# Editing a nanobody against a Bifidobacterium IrrE N-terminal-like protein

Target sequence: MIPITPGMSYERMSDTALAANPQLTIELAILPGDIAGVCCPSLDTILIDQRQTDTRKRCALAHELVHYRHGDDTTSGWAGAKAEHRCRRQTALLLVNPAEYAIAEAMYDGDVYRIAAELDVTTQIIHDWQHILREATAQTEQFV

Starting nanobody sequence: EVQLVESGGGLVQAGGSLRLSCVASGIPLDGYETAWYRQPPGNERDWVATIIFDVTKYADSVKGRFTVSRDNAKNTLYLQMNSLEPEDTATYYCWDKQNQIWGQGTLVTVSS

A model of the two together, with the target as the first chain:
């Protein structure tokens, strides 16, 4: 179980993850290019790019914690398409409260940028959440 | 072609220091995981130190005595070894995770 909830700040998320995984280290670093985070499970290490906003840091940390739980190593640049798909799906499920999404979606008439800002996540998280909703709708329609 | 070339090994007295170098050609050592390993005579290859971007990690046996660093302009990985002990005698290898390549090794002999 990944011990984070949608309302956690980066620092509370980090503290909670470290408490649950005594061997884990989570460090801020300057990462090359546009890399937001990396996970090296053999060294029990997560690095998060320190130049990001707090919103981006908390989304990156949640993403790397999902990789860490599954033993995915991203320090060579490739975890695999299946592992990344799983990771993006699970990260959206951790960071988005469905009731709060529904309220924000109605409030902003589907504007992804405003919904993302309201929920304190990146637009990528909102896109991944919407994909999950479309899958659920398609499965419900198959009963008809 | 792609290769890693270690240098700086030699004979040194216990308590002494050496600085090992690993020069990469054909690939950049620009931030992904690179590491030092060592193989004592007649034994398996053991992990020594790793650098991932600007973050370093060390085996317990070398903490406080060895320092890994990287100079991107020279495409070179370094291992500064201080307070050397006879148990540090080994062939030292540079390893690049992204390309899965090893260097040829440089021998370090620490005499008592």
């Amino acid at each position: 179980m990944i011990p984070i909830t949608p309302g956690m700040s980066y620092e509370r998320m980090s503290d909670t993850a470290l408490a649950a995984n005594p061997q884990l280290t989570i460090e801020l670093a300057i990462l090359p290019g546009d890399i937001a985070g990396v996970c090296c499970p053999s060294l029990d290490t997560i690095l998060i790019d320190q130049r990001q906003t707090d919103t981006r840091k908390r989304c990156a940390l949640a993403h790397e914690l999902v990789h860490y739980r599954h033993g995915d190593d991203t320090t060579s640049g490739w975890a695999g398409a299946k592992a990344e798909h799983r990771c993006r799906r699970q990260t959206a499920l951790l960071l988005v409260n469905p009731a709060e999404y529904a309220i924000a979606e109605a409030m902003y008439d589907g504007d992804v940028y405003r919904i993302a800002a309201e929920l304190d996540v990146t637009t990528q998280i909102i896109h991944d959440w919407q994909h999950i909703l479309r899958e659920a709708t398609a499965q419900t329609e198959q009963f008809v | 072609e792609v290769q890693l070339v270690e240098s700086g090994g030699g004979l040194v007295q216990a308590g002494g220091s050496l600085r090992l170098s690993c020069v990469a050609s054909g690939i950049p050592l620009d931030g992904y995981e690179t590491a030092w390993y060592r193989q004592p005579p007649g034994n398996e290859r053991d992990w020594v130190a790793t650098i991932i971007f600007d973050v370093t990690k060390y085996a317990d046996s070398v903490k406080g005595r060895f320092t890994v660093s990287r100079d991107n302009a020279k495409n070179t990985l370094y291992l500064q070894m201080n307070s050397l002990e006879p148990e540090d005698t080994a062939t030292y290898y540079c390893w690049d995770k992204q390309n899965q390549i090893w260097g040829q090794g440089t021998l370090v002999t620490v005499s008592s």

The target was an IrrE N-terminal-like domain-containing protein from Bifidobacterium, possibly represented by a single domain. The site comprised strand residues such as Thr25, Glu27, Val38 and Leu47, the helix residue Leu43, and loop residues including Pro32, Asp73 and Thr75. Numbering is sequential along each chain and follows no antibody scheme.

All structures and effects were computed, and none was confirmed by experiment. Each mutant was compared with the parent sequence, the best design up to that point.

## Thr50 to Ile and Lys97 to Asn

The predicted outcome of these edits, in the binder loops CDR2 and CDR3 respectively, was a loss of binding. Neither the starting nanobody nor the mutant could be placed reliably on the target, so no contact explained the difference.

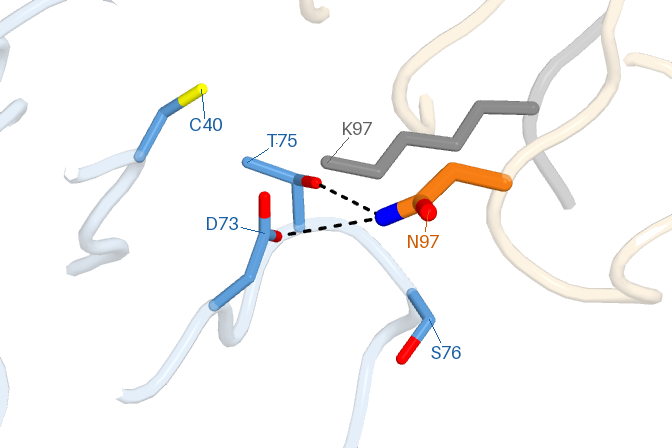
Lys97 to Asn near target Asp73 and Thr75, with the old side chain gray, the new one orange and target residues blue. The close-ups each come from a single predicted structure, whose polar contacts are dashed; some don't hold up in repeat predictions, and the text doesn't count them.

## Pro28 to Thr and Ile52 to Leu

Modelled affinity following these CDR1 and CDR2 edits increased, and the mutant became the parent sequence. A defined complex emerged, with binder Leu52 against target Leu47 and Thr75, while binder Thr28 made no persistent contact. Leucine branches farther from the backbone than isoleucine and may have fitted better, although an indirect effect of removing the proline remained possible.

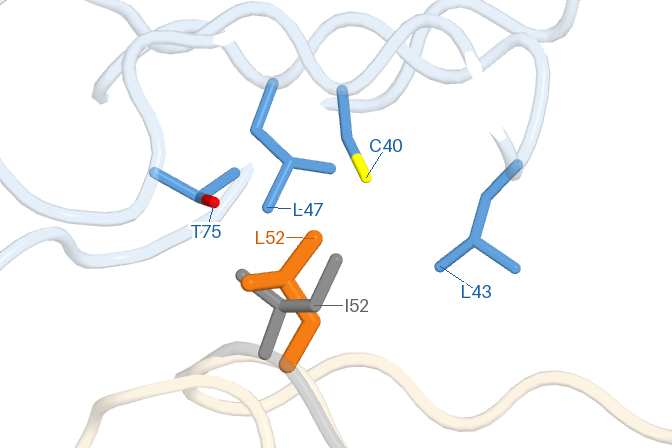
Ile52 to Leu with target Cys40, Leu43, Leu47 and Thr75.

## Lys57 to His and Lys97 to Tyr

This mutant was predicted to bind far less strongly than the parent sequence. In CDR2, binder Lys57 had formed a salt bridge with target Glu27, hydrogen-bonded to Thr25 and touched Thr45. Binder Lys97 had paired with target Asp73 and hydrogen-bonded to Thr75. The mutant had no dependable placement, plausibly because neither replacement offered a long, reliably positive side chain.

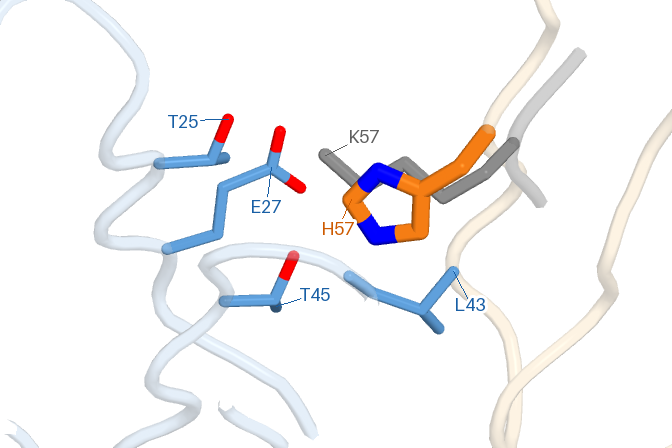
Lys57 to His with target Thr25, Glu27, Leu43 and Thr45.

## Lys97 to His and Gln98 to Tyr

The computed outcome of these CDR3 edits was weaker binding, with an uncertain docking position. Binder Gln98 had only grazed target Ser76, so losing the bonds from Lys97 to target Asp73 and Thr75 seemed the likelier cause. Histidine is shorter than lysine and mostly uncharged at neutral pH.

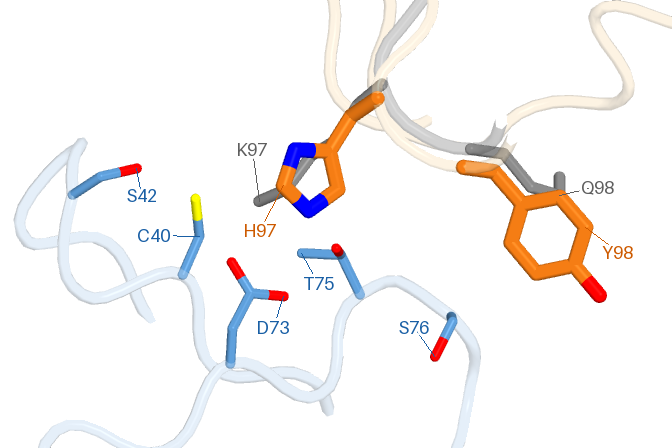
Lys97 to His and Gln98 to Tyr near target Asp73, Thr75 and Ser76.

## Thr50 to Ser and Asp54 to Arg

Predicted affinity rose after these CDR2 edits, and both were carried forward. Binder Ser50, like threonine, rested against target Leu43. Binder Asp54 had touched target Ala29 and hydrogen-bonded to the Ile30 backbone, whereas arginine bonded to the Leu28 backbone. A positive charge may have suited the neighborhood of target Glu27.

The wider interface also shifted. Binder Tyr32 reached target Pro32 and Thr75, and binder Glu33 met target Leu43. Meanwhile binder Trp47, Leu52 and Phe53 lost target Leu43, Thr75 and Val38, respectively.

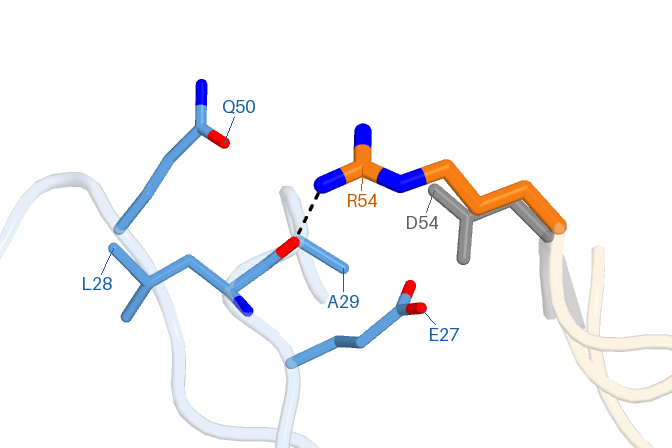
Asp54 to Arg near target Glu27, Leu28 and Ala29, with the old binder superimposed on the new complex.

## Ser50 to Thr and Arg54 to Thr

This mutant appeared in the model to bind less strongly than the parent sequence. Binder Thr50 still met target Leu43, but Thr54 lost the bond to the target Leu28 backbone and only brushed Ala29 and Ile30. The recently gained contacts of binder Tyr32 and Glu33 disappeared, which apparently outweighed new ones from binder Phe53 to target Val38 and binder Val55 to target Leu47.

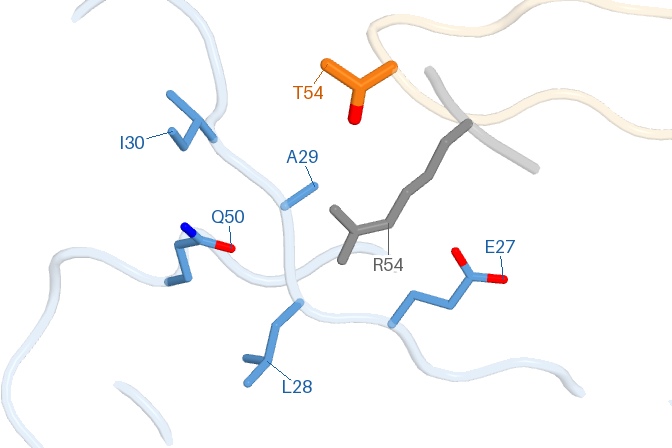
Arg54 to Thr near target Glu27, Leu28, Ala29 and Ile30.

## Ser50 to Thr, Arg54 to Asp and Gln100 to Asp

The predicted result of two CDR2 reversions and a CDR3 edit was a loss of binding. Binder Asp54 scarcely reached target Ile30, and position 100 made no lasting contact as either residue. Several earlier contacts returned, but binder Glu33 lost target Leu43, and binder Leu52 lost target Cys40 and Leu43. Since Ser50 and Arg54 again changed together, their contributions could not be separated.

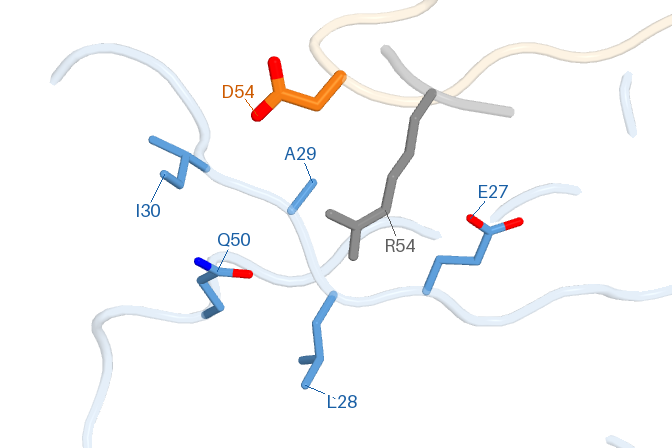
Arg54 to Asp near target Glu27, Leu28, Ala29 and Ile30.

## Leu52 to Ala and Lys97 to Glu

Computed affinity following these edits fell sharply, and no reliable complex formed. Binder Leu52 had nestled among target Cys40, Leu43, Thr45 and Leu47, a largely nonpolar patch that alanine was probably too small to cover. Binder Glu97 also replaced the partner of target Asp73 with a like charge.

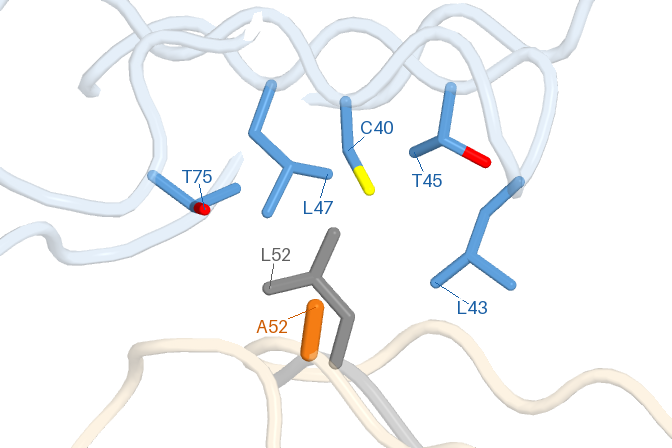
Leu52 to Ala with target Cys40, Leu43, Thr45 and Leu47.

## Leu52 to Phe and Phe53 to Arg

This CDR2 mutant was expected to bind much less strongly and could not be docked with confidence. Binder Phe53 had lain against target Leu31, Pro32 and Leu47, hydrophobic partners ill suited to arginine. A rigid ring at binder position 52 may also have crowded the patch that leucine occupied.

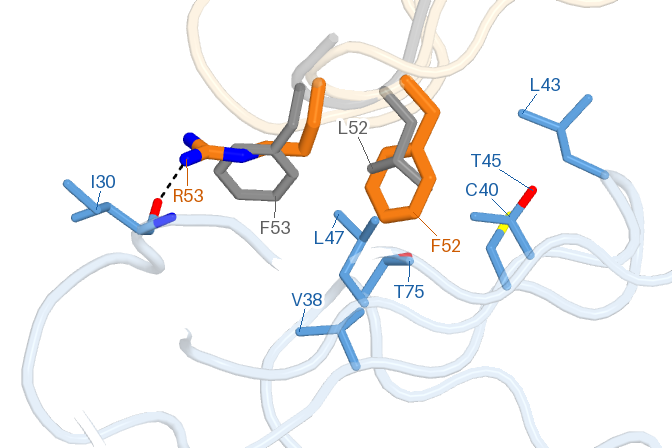
Leu52 to Phe and Phe53 to Arg near target Val38, Cys40, Leu43 and Leu47.

## Tyr32 to Phe, Arg54 to Leu and Lys97 to Gln

The modelled outcome of editing all three loops was a large loss of binding, with no settled orientation. The binder gave up the side chains that had bonded to the target Leu28 backbone and Asp73. Those losses seemed more consequential than removing the hydroxyl of binder Tyr32, whose ring was retained.

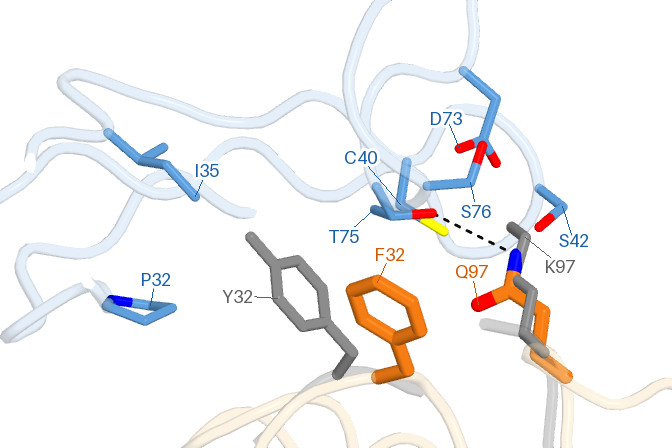
Lys97 to Gln and Tyr32 to Phe near target Pro32, Ile35, Asp73 and Thr75.

## Tyr32 to Trp

Predicted affinity following this single CDR1 edit increased greatly, and the mutant became the parent sequence. Tryptophan kept tyrosine's contacts with target Pro32 and Thr75 and extended to Ile35 and Val38. Its larger indole ring probably buried more of this hydrophobic surface. Elsewhere, binder Val55 gained target Glu27, while binder Leu52 lost target Thr45.

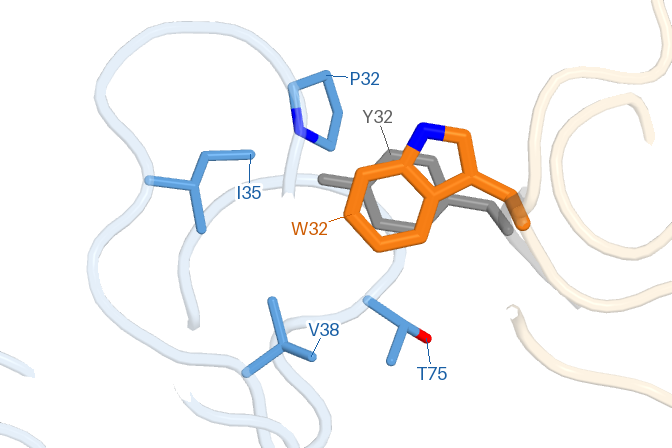
Tyr32 to Trp with target Pro32, Ile35, Val38 and Thr75.

## Leu52 to Gln and Lys97 to Glu

In the prediction, this mutant bound far more weakly and lacked a trustworthy placement. Glutamine put a polar amide where binder Leu52 had met target Leu43 and Leu47, and binder Glu97 would be expected to repel target Asp73. Trp32 did not make up for the pair.

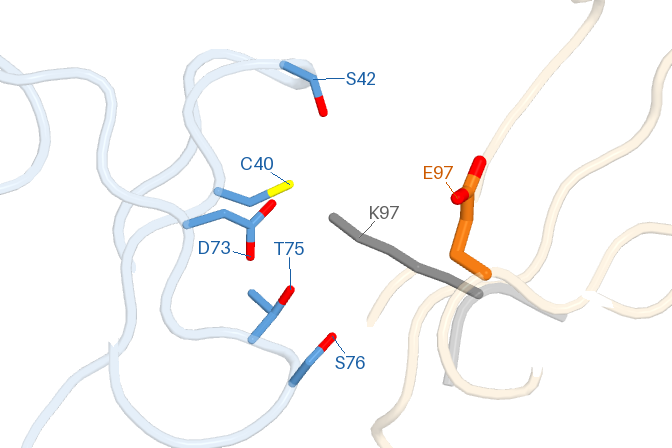
Lys97 to Glu near target Asp73 and Thr75, with the mutant superimposed on the earlier design's complex.

## Ser50 to Gln, Leu52 to Ile and Phe53 to Tyr

The computed outcome of these CDR2 edits was a severe loss of binding, leaving the complex unresolved. All three binder positions had faced target leucines. Added bulk at 50, altered branching at 52 or a hydroxyl at 53 could each have disturbed that fit.

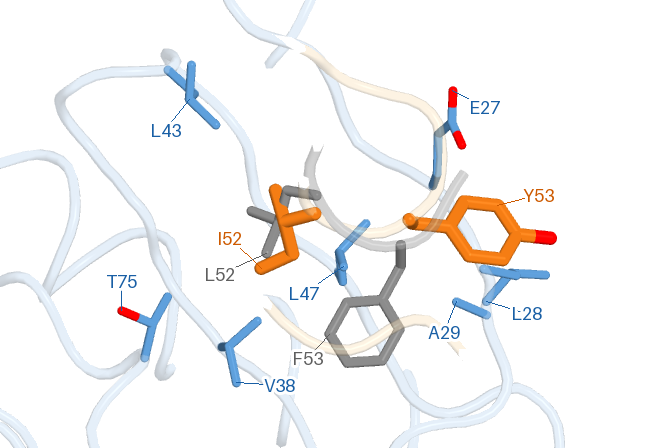
Phe53 to Tyr and Leu52 to Ile near target Ala29, Val38, Leu43 and Leu47.

## Phe53 to His and Val55 to Ile

Modelled affinity dropped steeply after these CDR2 edits. Binder His53 touched only target Ala29, abandoning Leu31, Pro32 and Leu47. Binder Ile55 kept valine's contacts with target Thr25 and Glu27 but lost Thr45. The smaller, more polar ring at 53 seemed the likelier cause, though it was not tested alone.

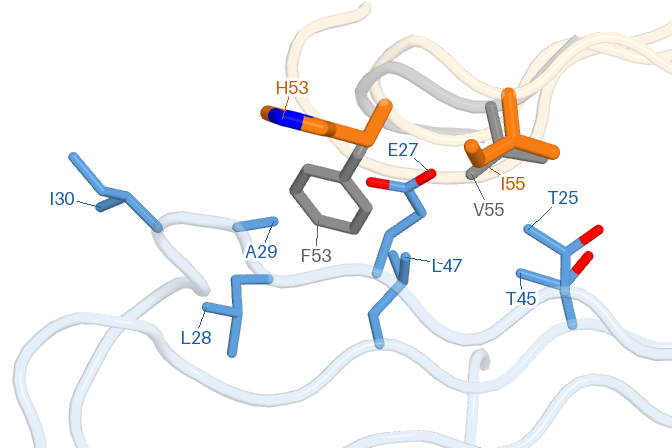
Val55 to Ile and Phe53 to His near target Thr25, Glu27, Ala29 and Leu47.

## Trp32 to Ala, Val55 to Arg and Gln98 to His

This mutant was predicted to bind far less strongly, and its position on the target was uncertain. Alanine removed the binder ring that had spanned target Pro32, Ile35, Val38 and Thr75. Arginine may have been too large for the place of binder Val55 beside target Thr25, Glu27 and Thr45. Binder Gln98 had no stable contact to lose.

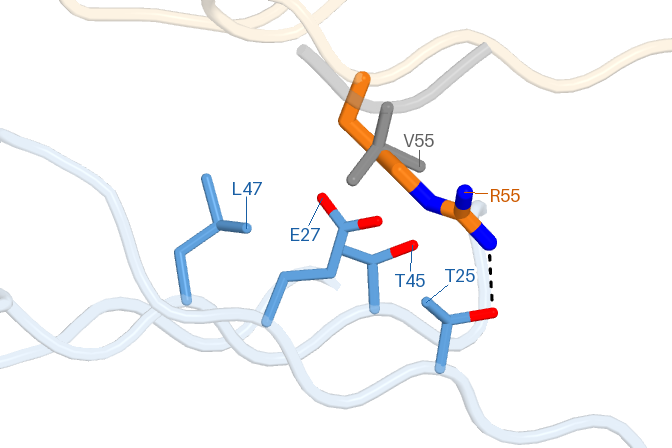
Val55 to Arg with target Thr25, Glu27, Thr45 and Leu47.

## Phe53 to Trp and Lys97 to Tyr

The predicted outcome of this pair was a large loss of binding, without a credible docked arrangement. Binder Tyr97 could not form the salt bridge to target Asp73. That loss obscured whether tryptophan at binder position 53 was itself too bulky beside target Leu31, Pro32 and Leu47.

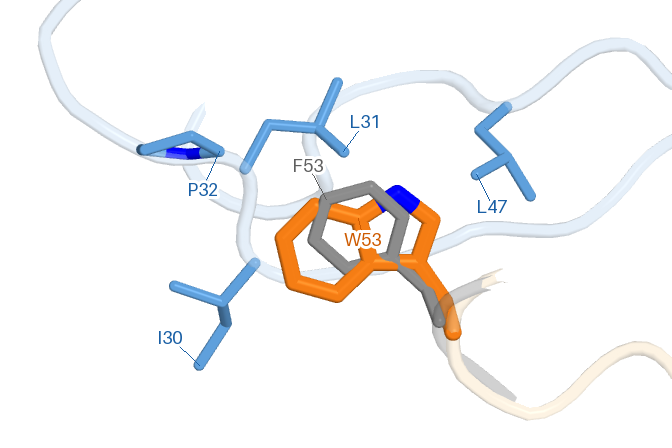
Phe53 to Trp with target Ile30, Leu31, Pro32 and Leu47.

## Trp32 to Tyr and Gln98 to Glu

Computed affinity following these edits decreased greatly. Binder Tyr32 retained only target Thr75, and position 98 remained unengaged. Binder Lys97 also lost its hydrogen bond to target Thr75, although binder Leu52 regained target Thr45. The result mirrored the earlier isolated edit at 32, pointing to the loss of the indole.

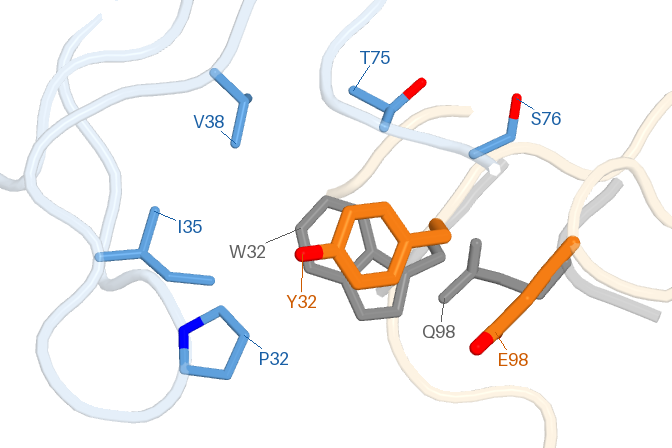
Trp32 to Tyr and Gln98 to Glu near target Pro32, Ile35, Val38, Thr75 and Ser76.

## Gly31 to Glu, Thr34 to Ser and Gln100 to Asp

This mutant, edited in CDR1 and CDR3, was predicted to bind more strongly, and its edits were retained. None of these positions consistently touched the target, before or after. Binder Lys57 gained a hydrogen bond to the target Gln23 backbone, while binder Phe53 lost target Pro32. The contacts did not clearly explain the gain.

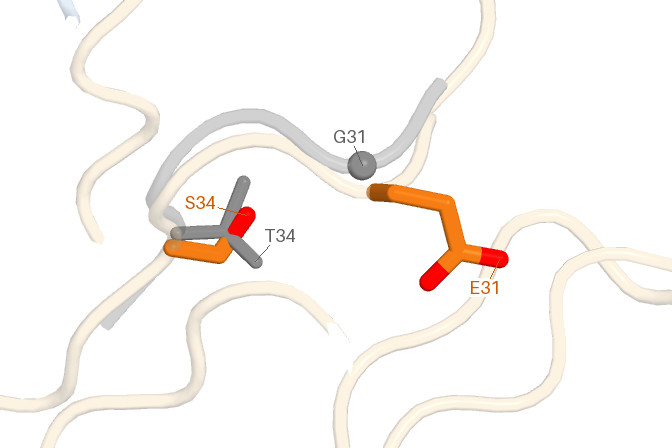
Gly31 to Glu and Thr34 to Ser, with no target residue close enough to be drawn.

## The final design

The last mutant was the best overall, with a confidently modelled interface and far stronger predicted binding than the start. It carried Pro28 to Thr, Gly31 to Glu, Tyr32 to Trp, Thr34 to Ser, Thr50 to Ser, Ile52 to Leu, Asp54 to Arg and Gln100 to Asp.

Final sequence: EVQLVESGGGLVQAGGSLRLSCVASGITLDEWESAWYRQPPGNERDWVASILFRVTKYADSVKGRFTVSRDNAKNTLYLQMNSLEPEDTATYYCWDKQNDIWGQGTLVTVSS

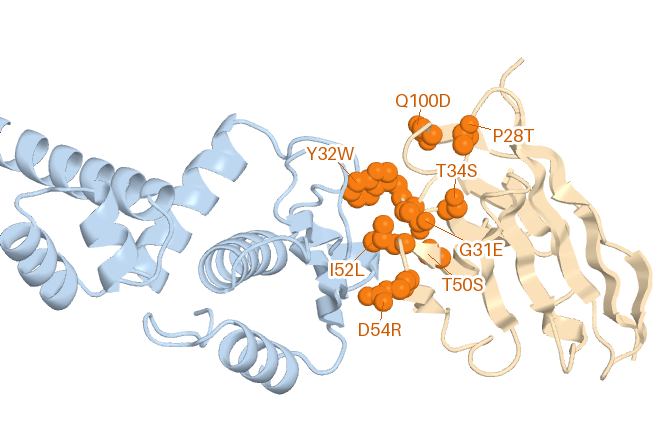
The whole final complex, with the target pale blue, the binder pale orange and side chains that differ from the start as orange spheres.

## What the predictions favored against this target

The predictions favored a hydrophobic center. Binder Trp32, the only edit tested alone, covered target Pro32, Ile35, Val38 and Thr75. In CDR2, leucine at 52 suited target Cys40, Leu43, Thr45 and Leu47, and phenylalanine at 53 suited target Ala29, Leu31 and Leu47. Compact side chains were retained at 50 and 55, with Val55 beside target Thr25, Glu27 and Thr45. Binder Ser50, Glu33 and framework Trp47 surrounded target Leu43.

Around this center, the models favored long, positive side chains. Binder Arg54 paired with target Glu27 and bonded to the Leu28 backbone. Binder Lys57 hydrogen-bonded to target Thr25 and the backbones of Gln23 and Leu43, and binder Lys97 engaged target Asp73 and Thr75.

The predictions argued against shrinking Trp32, reshaping or adding polarity at 52 and 53, enlarging 50 or 55, and removing the positive charge at 54, 57 or 97. Apart from the preference for tryptophan over tyrosine at 32, these cautions were inferred from combined edits.